# Designing a minibinder for a Pseudomonas toxin

An arginine projects from a helix of the target, beside two alanines and near a stretch of strand and loop bearing leucines, an isoleucine and an asparagine. This site belongs to the toxin component of a Pseudomonas toxin-antitoxin system, and the binder is a helical protein of 83 residues.

Target sequence: MQLPELTQRAQAGEVRELNLLSIEGGFYVLEVLTQNGRTRLTGRDGHFYRLGSAAQARRLLADLPALPCFLIQHSAYDEMVGMAPRSAEPLKIPLNYRNAS

Starting binder: MSERERRERERELEQLERNTQMVVERYIRRDPREFKRELRELLEDPERATKSAARRVIEKYFGKENKEGINLFLALVELYLEQ

Folding the sequences together gives this model.
Amino acid sequence: MQLPELTQRAQAGEVRELNLLSIEGGFYVLEVLTQNGRTRLTGRDGHFYRLGSAAQARRLLADLPALPCFLIQHSAYDEMVGMAPRSAEPLKIPLNYRNAS
Amino acid sequence: MSERERRERERELEQLERNTQMVVERYIRRDPREFKRELRELLEDPERATKSAARRVIEKYFGKENKEGINLFLALVELYLEQ
């Protein structure tokens, strides 16, 4: 899913939450949870859109409606795809991208 | 700095501390109370509150080899610093 589609579907109320997945090298990818399941934000080249920071992610998402956002430990998330490595319990940390105070 | 601005900064710091508690519990190697005190003292001072200074404090208590924990914690600190 590319950013224009994400924006359109978020405005239509089809996006349930956004998850920032920490990956190796200090980068992040954005997971999008919709009614139809999970997908990832991609660039025009079809590769995952790589973010250098949570602050960069906040700026990227600034024009979207307010949505639940979380930072997730990637290794715990990958365990869900049936690779079966033993790991510690996943961390899912709320992000406050909109500050009303 | 006005009293209103001070109270808002304090609320943001308390939110950071709540959001990072799970990271502390998972990754810290020593002295979680002293870590919280030292980090809070750093972040309350706008002239000292930098990403590199925060990383040094986190590394001191998490261990430099604990890159997953350091990077996760630092991501949340970075959001606080850029407000």

All structures and outcomes here are computed predictions, untested by experiment. Each mutant is built on, and compared with, the current lead, the best design so far. Residues belong to the binder unless marked as the target's.

## Helices 1 and 4 and the binder's tail

Q: Asn19 grazes target Ile93 and Pro94, Tyr27 hydrogen-bonds to target Gln73, and Ala75 brushes target Tyr28, Ala54 and Leu71. What does Asn19→Leu/Tyr27→His/Ala75→Tyr do?

A: It is predicted to be very harmful, leaving no reliable binding arrangement. Tyrosine may crowd the space around position 75, though any of the three substitutions could be responsible.

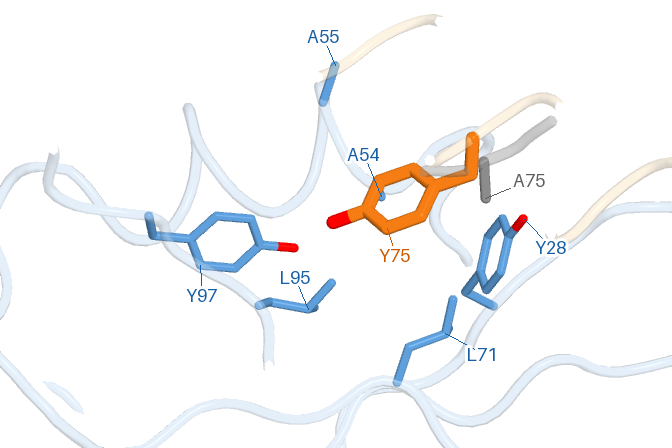
Ala75→Tyr laid onto the earlier pose (old side chain gray, new orange), with target Tyr28, Ala54 and Leu71 in blue. In every panel, a dashed line is a polar contact in that particular model; some don't hold up in repeat predictions, and the text doesn't count them.

Q: Glu8 has no lasting contact, Asn19 skims the target strand, and Glu82 rests on target Ala55 while pairing with target Arg59. How does Glu8→Arg/Asn19→Ser/Glu82→Asp fare?

A: This mutant is predicted to be helpful and becomes the current lead. Asp82 forms salt bridges with both target Arg58 and Arg59, while contacts at 8 and 19 are unchanged. The extra charge pairing is a plausible cause, but it is not isolated.

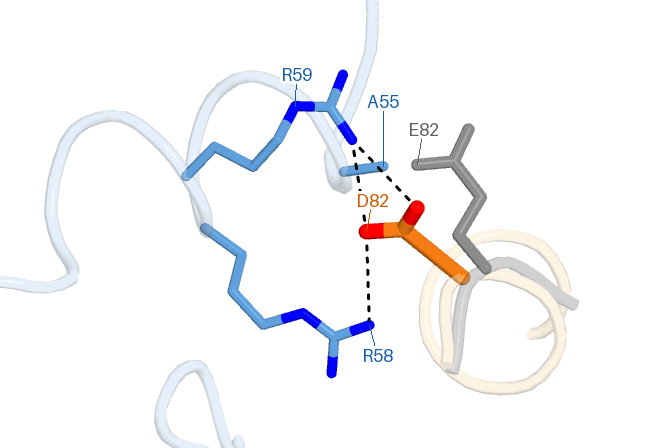
Glu82→Asp beside target Ala55, Arg58 and Arg59.

Q: Arg26 meets target Leu91 and the backbone of target Glu89, Leu79 lies against target Ala54 and Arg58, and Asp82 pairs with the two target arginines. What follows from Arg26→His/Leu79→Glu/Asp82→Tyr?

A: The set is predicted to be severely harmful, and the binder cannot be placed with confidence. Burying a charge at 79 while giving up salt bridges may be too costly.

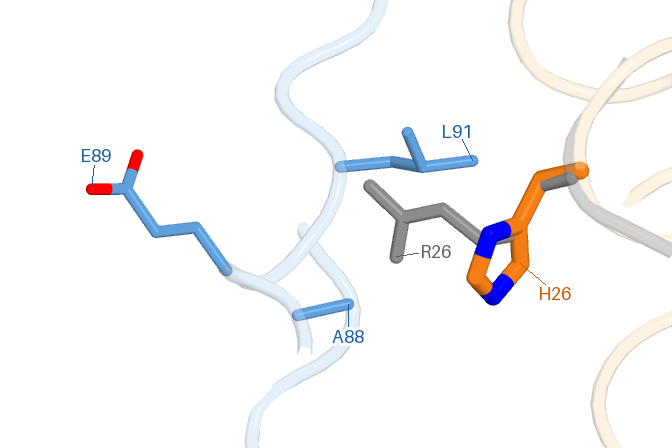
Arg26→His overlaid on the earlier pose, near target Ala88, Glu89 and Leu91.

Q: Lys51 makes no stable contact, and Leu79 leans on target Ala54 and Arg58. What about Lys51→Val/Leu79→Tyr?

A: The pair is predicted to be helpful, and both are carried forward. Tyr79 keeps leucine's partners, reaches target Leu95 and Asn96, and hydrogen-bonds to the backbone of target Asn96 and Tyr97. Ser19 gains a bond to the backbone of target Pro94, although Asp82 loses its bridge to target Arg58. With Val51 out of contact, the likelier cause is tyrosine, whose ring and hydroxyl suit a surface that is partly nonpolar and partly exposed backbone.

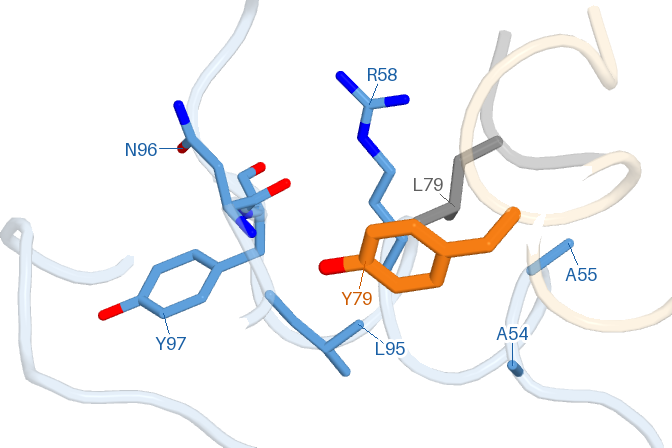
Leu79→Tyr among target Ala54, Arg58, Leu95, Asn96 and Tyr97.

## Around the target's Arg58 and Asn96

Q: Glu12 has no regular partner on the target. Does Glu12→Leu matter?

A: It is predicted to be helpful and joins the current lead. Leu12 only brushes target Arg58, but Gln15 and Tyr80 now settle against target Asn96, while Tyr79 loses two hydrogen bonds. Leucine's own contact explains little, so the benefit may be indirect.

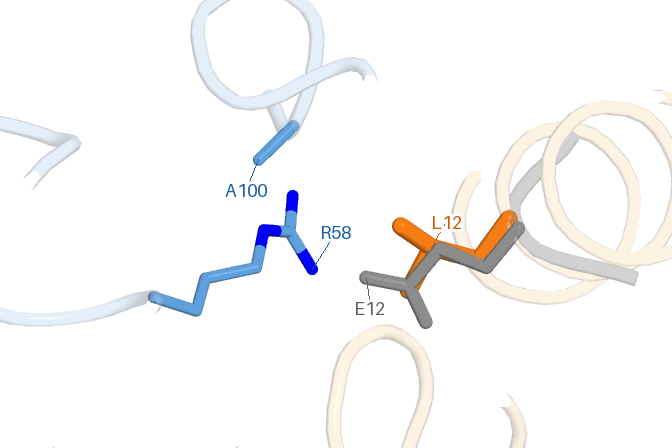
Glu12→Leu near target Arg58 and Ala100.

Q: Met22 touches target Lys92, Leu72 covers target Gln73 and Ile93, and Tyr79 spans from target Ala54 to Asn96. How does Met22→Glu/Leu72→His/Tyr79→Trp compare?

A: It is predicted to be strongly harmful. Trp79 reaches more target residues, adding Leu20, Ala57 and Tyr97, yet Gln15 and Tyr80 no longer rest against target Asn96. Glu22 and His72 both meet target Leu91. Polar groups on this greasy patch, or the larger ring, could explain the decline.

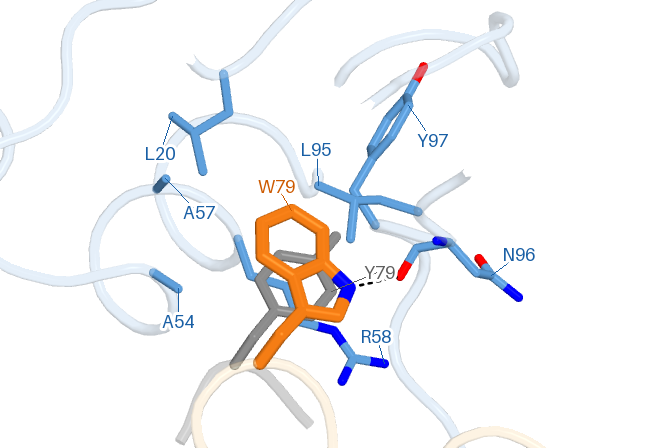
Tyr79→Trp with target Leu20, Ala57, Arg58, Leu95 and Asn96.

Q: Glu68 hydrogen-bonds to the backbone of target Ala76 and Tyr77, and Tyr79 and Tyr80 to that of target Asn96. What happens with Glu68→Pro/Tyr79→Leu/Tyr80→Phe?

A: Together they are predicted to be very harmful, and no dependable complex emerges. None of the new side chains can make those bonds, and proline may also disturb helix 4.

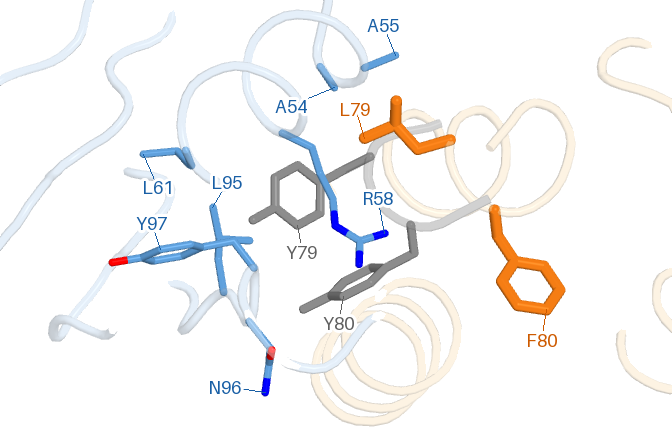
Tyr79→Leu/Tyr80→Phe on the earlier pose, with target Arg58, Leu61, Leu95 and Asn96.

Q: Ala75 skims target Tyr28 and Ala54, Tyr79 links the target's helix and loop, and Asp82 sits on target Ala55. What comes of Ala75→Asp/Tyr79→Ile/Asp82→Glu?

A: The mutant is predicted to be harmful. Asp75 bonds to target Tyr28 and the backbone of target Ala54, and Glu82 pairs with target Arg59, but Ile79 misses target Leu95 and Asn96. The new polar bonds may not repay the cost of stripping water from aspartate and loosening the loop contact.

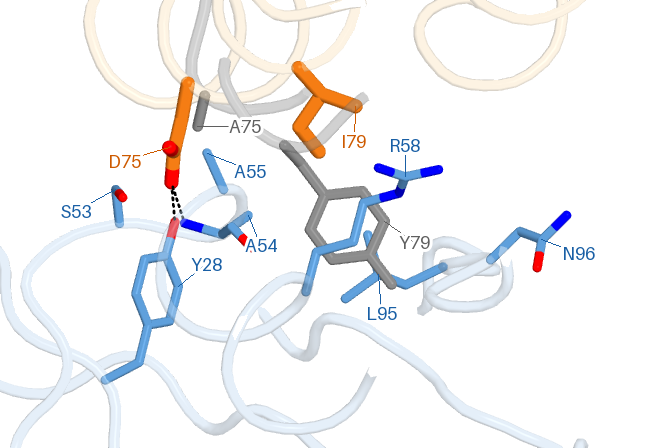
Ala75→Asp/Tyr79→Ile near target Tyr28, Ser53, Ala54 and Arg58.

Q: Leu12 and Gln83 lightly touch target Arg58, while Arg26 bonds to target Ser75 and lies on target Leu91. What does Leu12→Tyr/Arg26→Lys/Gln83→Tyr bring?

A: It is predicted to be highly harmful. Tyr12 meets target Arg58 and Ala100, Tyr83 finds no partner, and Lys26 keeps its packing without the hydrogen bond. Losing arginine's branched hydrogen-bonding head may contribute, but the contacts hardly explain so large a drop.

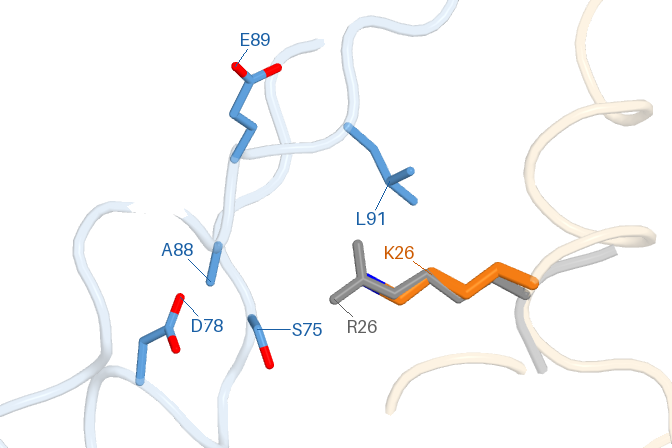
Arg26→Lys beside target Ser75, Glu89 and Leu91.

## Along helix 4 and the target's strands

Q: Thr50 lacks steady contact, Glu68 engages target Ser75, Ala76 and Tyr77, and Tyr79 bonds to target Asn96. How does Thr50→Ser/Glu68→Ile/Tyr79→Ile do?

A: This combination is predicted to be harmful. The binder shifts, with Ile68 against target Gln73 and Ile79 against target Ala54, Arg58 and Leu95. Hydrogen bonds from positions 19, 68, 79 and 80 to the target backbone disappear, and their joint loss is a likely cause.

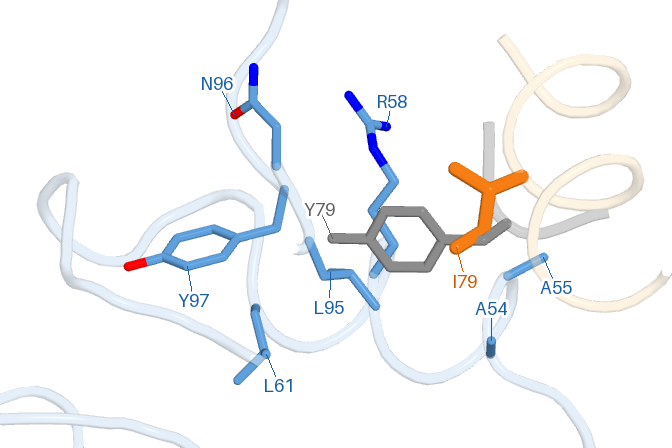
Tyr79→Ile with target Ala54, Arg58, Leu95 and Asn96.

Q: Tyr79 contacts target Ala54, Arg58, Leu95 and Asn96, and Asp82 contacts target Ala55. What is the effect of Tyr79→Leu/Asp82→Ser?

A: The two are predicted to be very harmful. Leu79 retains only the target helix, Ser82 makes faint contact, and Gln15, Ser19 and Met22 each lose an interaction. Weaker support from helix 4 and the tail may unsettle helix 1 as well.

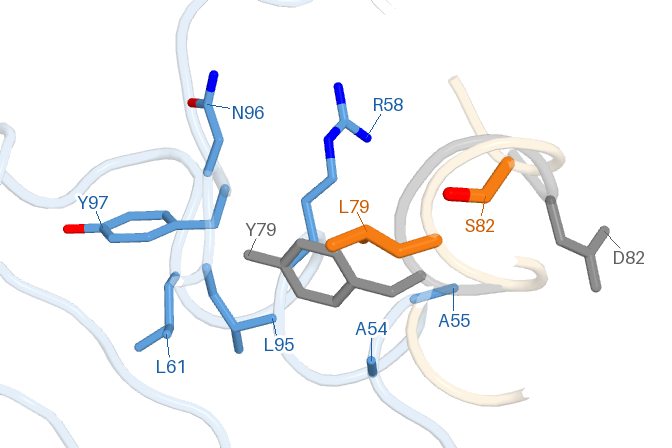
Tyr79→Leu/Asp82→Ser near target Ala55, Arg58, Leu95 and Asn96.

Q: Met22 lies against target Lys92, while Asn71 and Phe73 have no consistent partners. What about Met22→Ile/Asn71→Arg/Phe73→Val?

A: The trio is predicted to be helpful and enters the current lead. Ile22 nestles against target Leu91 and Ile93, and Arg71 hydrogen-bonds to target Gln73, which Glu68 also meets as it leaves target Ser75 and Ala76. A closer nonpolar fit and arginine's reach may both contribute, though neither is tested alone.

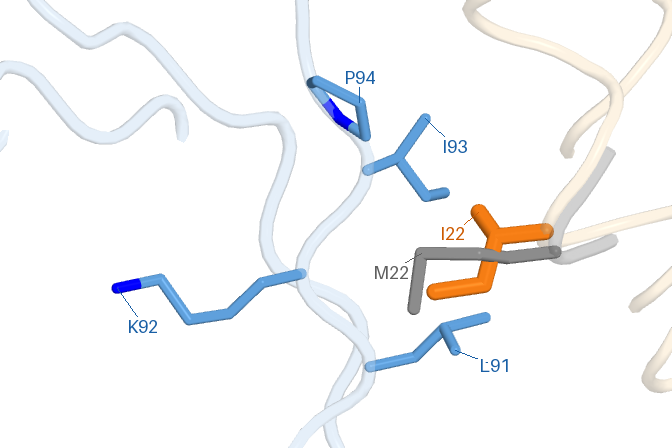
Met22→Ile along target Leu91, Lys92, Ile93 and Pro94.

## The target's C-terminal loop and the binder's periphery

Q: Gln15 rests against target Asn96. What does Gln15→Ser do?

A: On its own, it is predicted to be harmful. Ser15 touches target Tyr97 instead, and Tyr79 loses both packing and hydrogen bonding with target Asn96. The longer glutamine may help position this loop for the tyrosine.

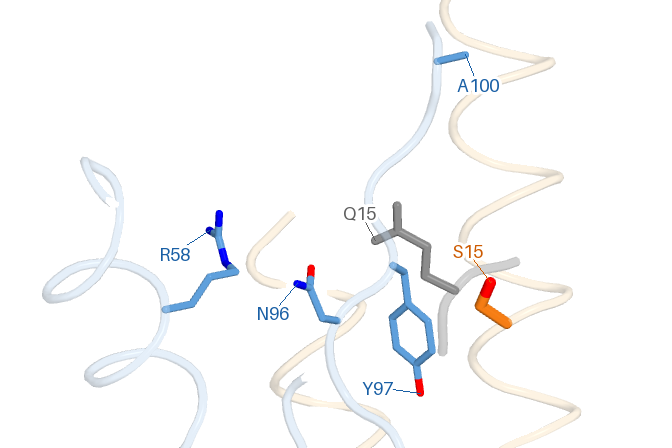
Gln15→Ser near target Arg58, Asn96 and Tyr97.

Q: Gln15 and Tyr79 both meet target Asn96, and Glu44 has no stable contact. How does Gln15→Ser/Glu44→Arg/Tyr79→Ile compare?

A: It is predicted to be harmless, about level with the current lead, which stays. Ser15 touches target Asn96, Ile79 meets target Ala54, Arg58 and Leu95, and Arg44 has no partner. The contacts do not clearly explain why serine is tolerated here, but positions 15 and 79 may depend on each other.

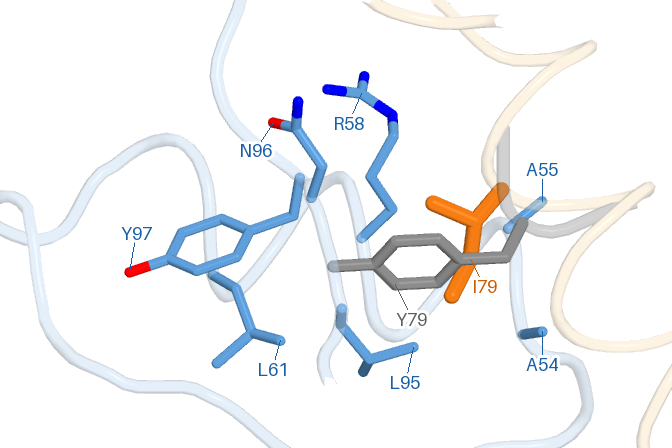
Tyr79→Ile among target Ala54, Arg58, Leu61 and Leu95.

Q: Asp31 sits in a loop without lasting target contact. What follows from Asp31→Asn?

A: The substitution is predicted to be harmful. Asn31 also lacks a partner, while Arg11 leaves target Ala100 and Glu78 leaves target Ala55. No direct contact accounts for this, so loop shape or overall charge may be involved.

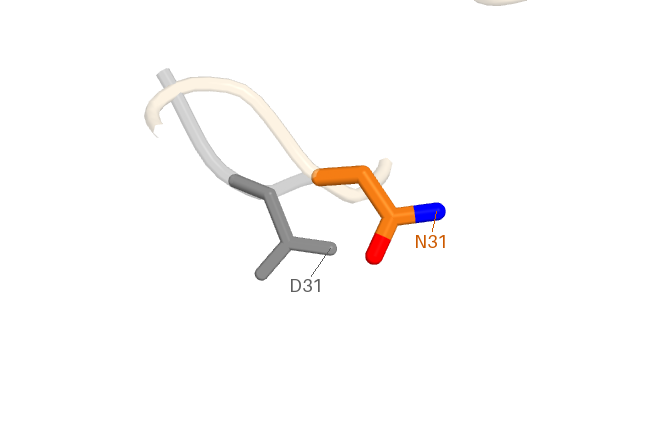
Asp31→Asn, with no target residue near enough to draw.

Q: Gln15 touches target Asn96, while Pro32 and Lys36 in helix 2 make no steady contact. What happens with Gln15→Ser/Pro32→Gly/Lys36→Gln?

A: This mutant is predicted to be harmful. Ser15 scarcely reaches target Asn96, and Tyr80 loses its hydrogen bonds with target Arg58 and Asn96. That resembles the loosening seen with serine alone, though glycine's flexibility could add to it.

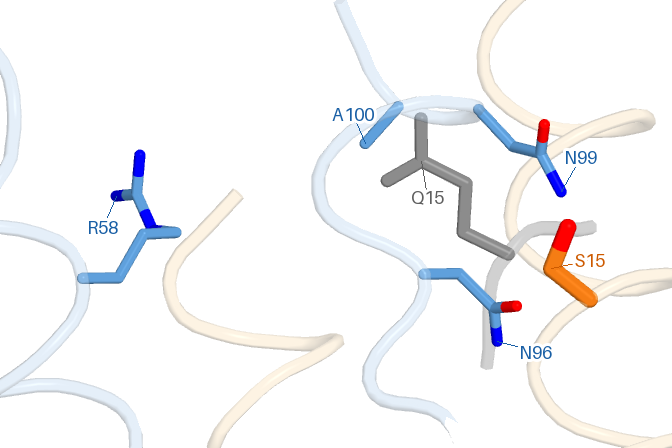
Gln15→Ser with target Arg58, Asn96, Asn99 and Ala100.

## The whole interface

The best design overall carries Glu8→Arg/Glu12→Leu/Asn19→Ser/Met22→Ile/Lys51→Val/Asn71→Arg/Phe73→Val/Leu79→Tyr/Glu82→Asp. It is predicted to be far better than the start, with a confidently modelled interface.

Final binder: MSERERRRRERLLEQLERSTQIVVERYIRRDPREFKRELRELLEDPERATVSAARRVIEKYFGKENKEGIRLVLALVEYYLDQ

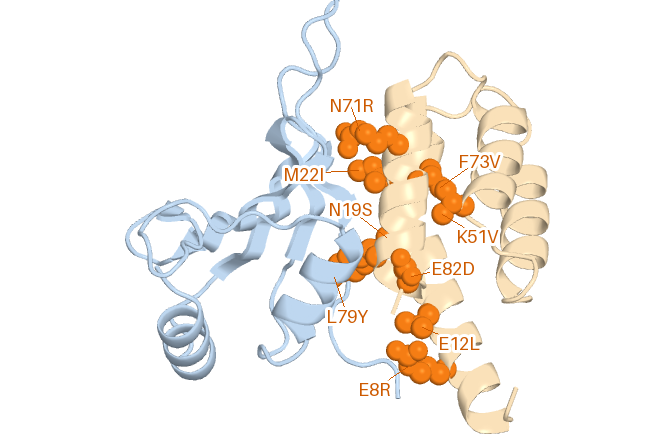
The final complex, with the target pale blue, the binder pale orange and side chains that differ from the start as orange spheres.

The predictions favor a binder that covers both the target's nonpolar strand and the region between its Arg58 and Asn96. On the strand, they favor aliphatic side chains at 22, 23, 72 and 76 around target Ile93, edged by hydrogen bonds from Ser19 to the backbone of target Pro94 and from Arg71 to target Gln73. At target Asn96, they favor tyrosines at 79 and 80 supported by Gln15, although isoleucine at 79 is tolerated in one combination. Leucine is preferred to glutamate at 12, and aspartate to asparagine at 31.

They argue against shortening Gln15 while Tyr79 is present. Less certainly, because these substitutions come in groups, they also disfavor polar side chains at 22 and 72, bulk or charge at 75, replacing Arg26, and removing several hydrogen bonds to the target backbone at once.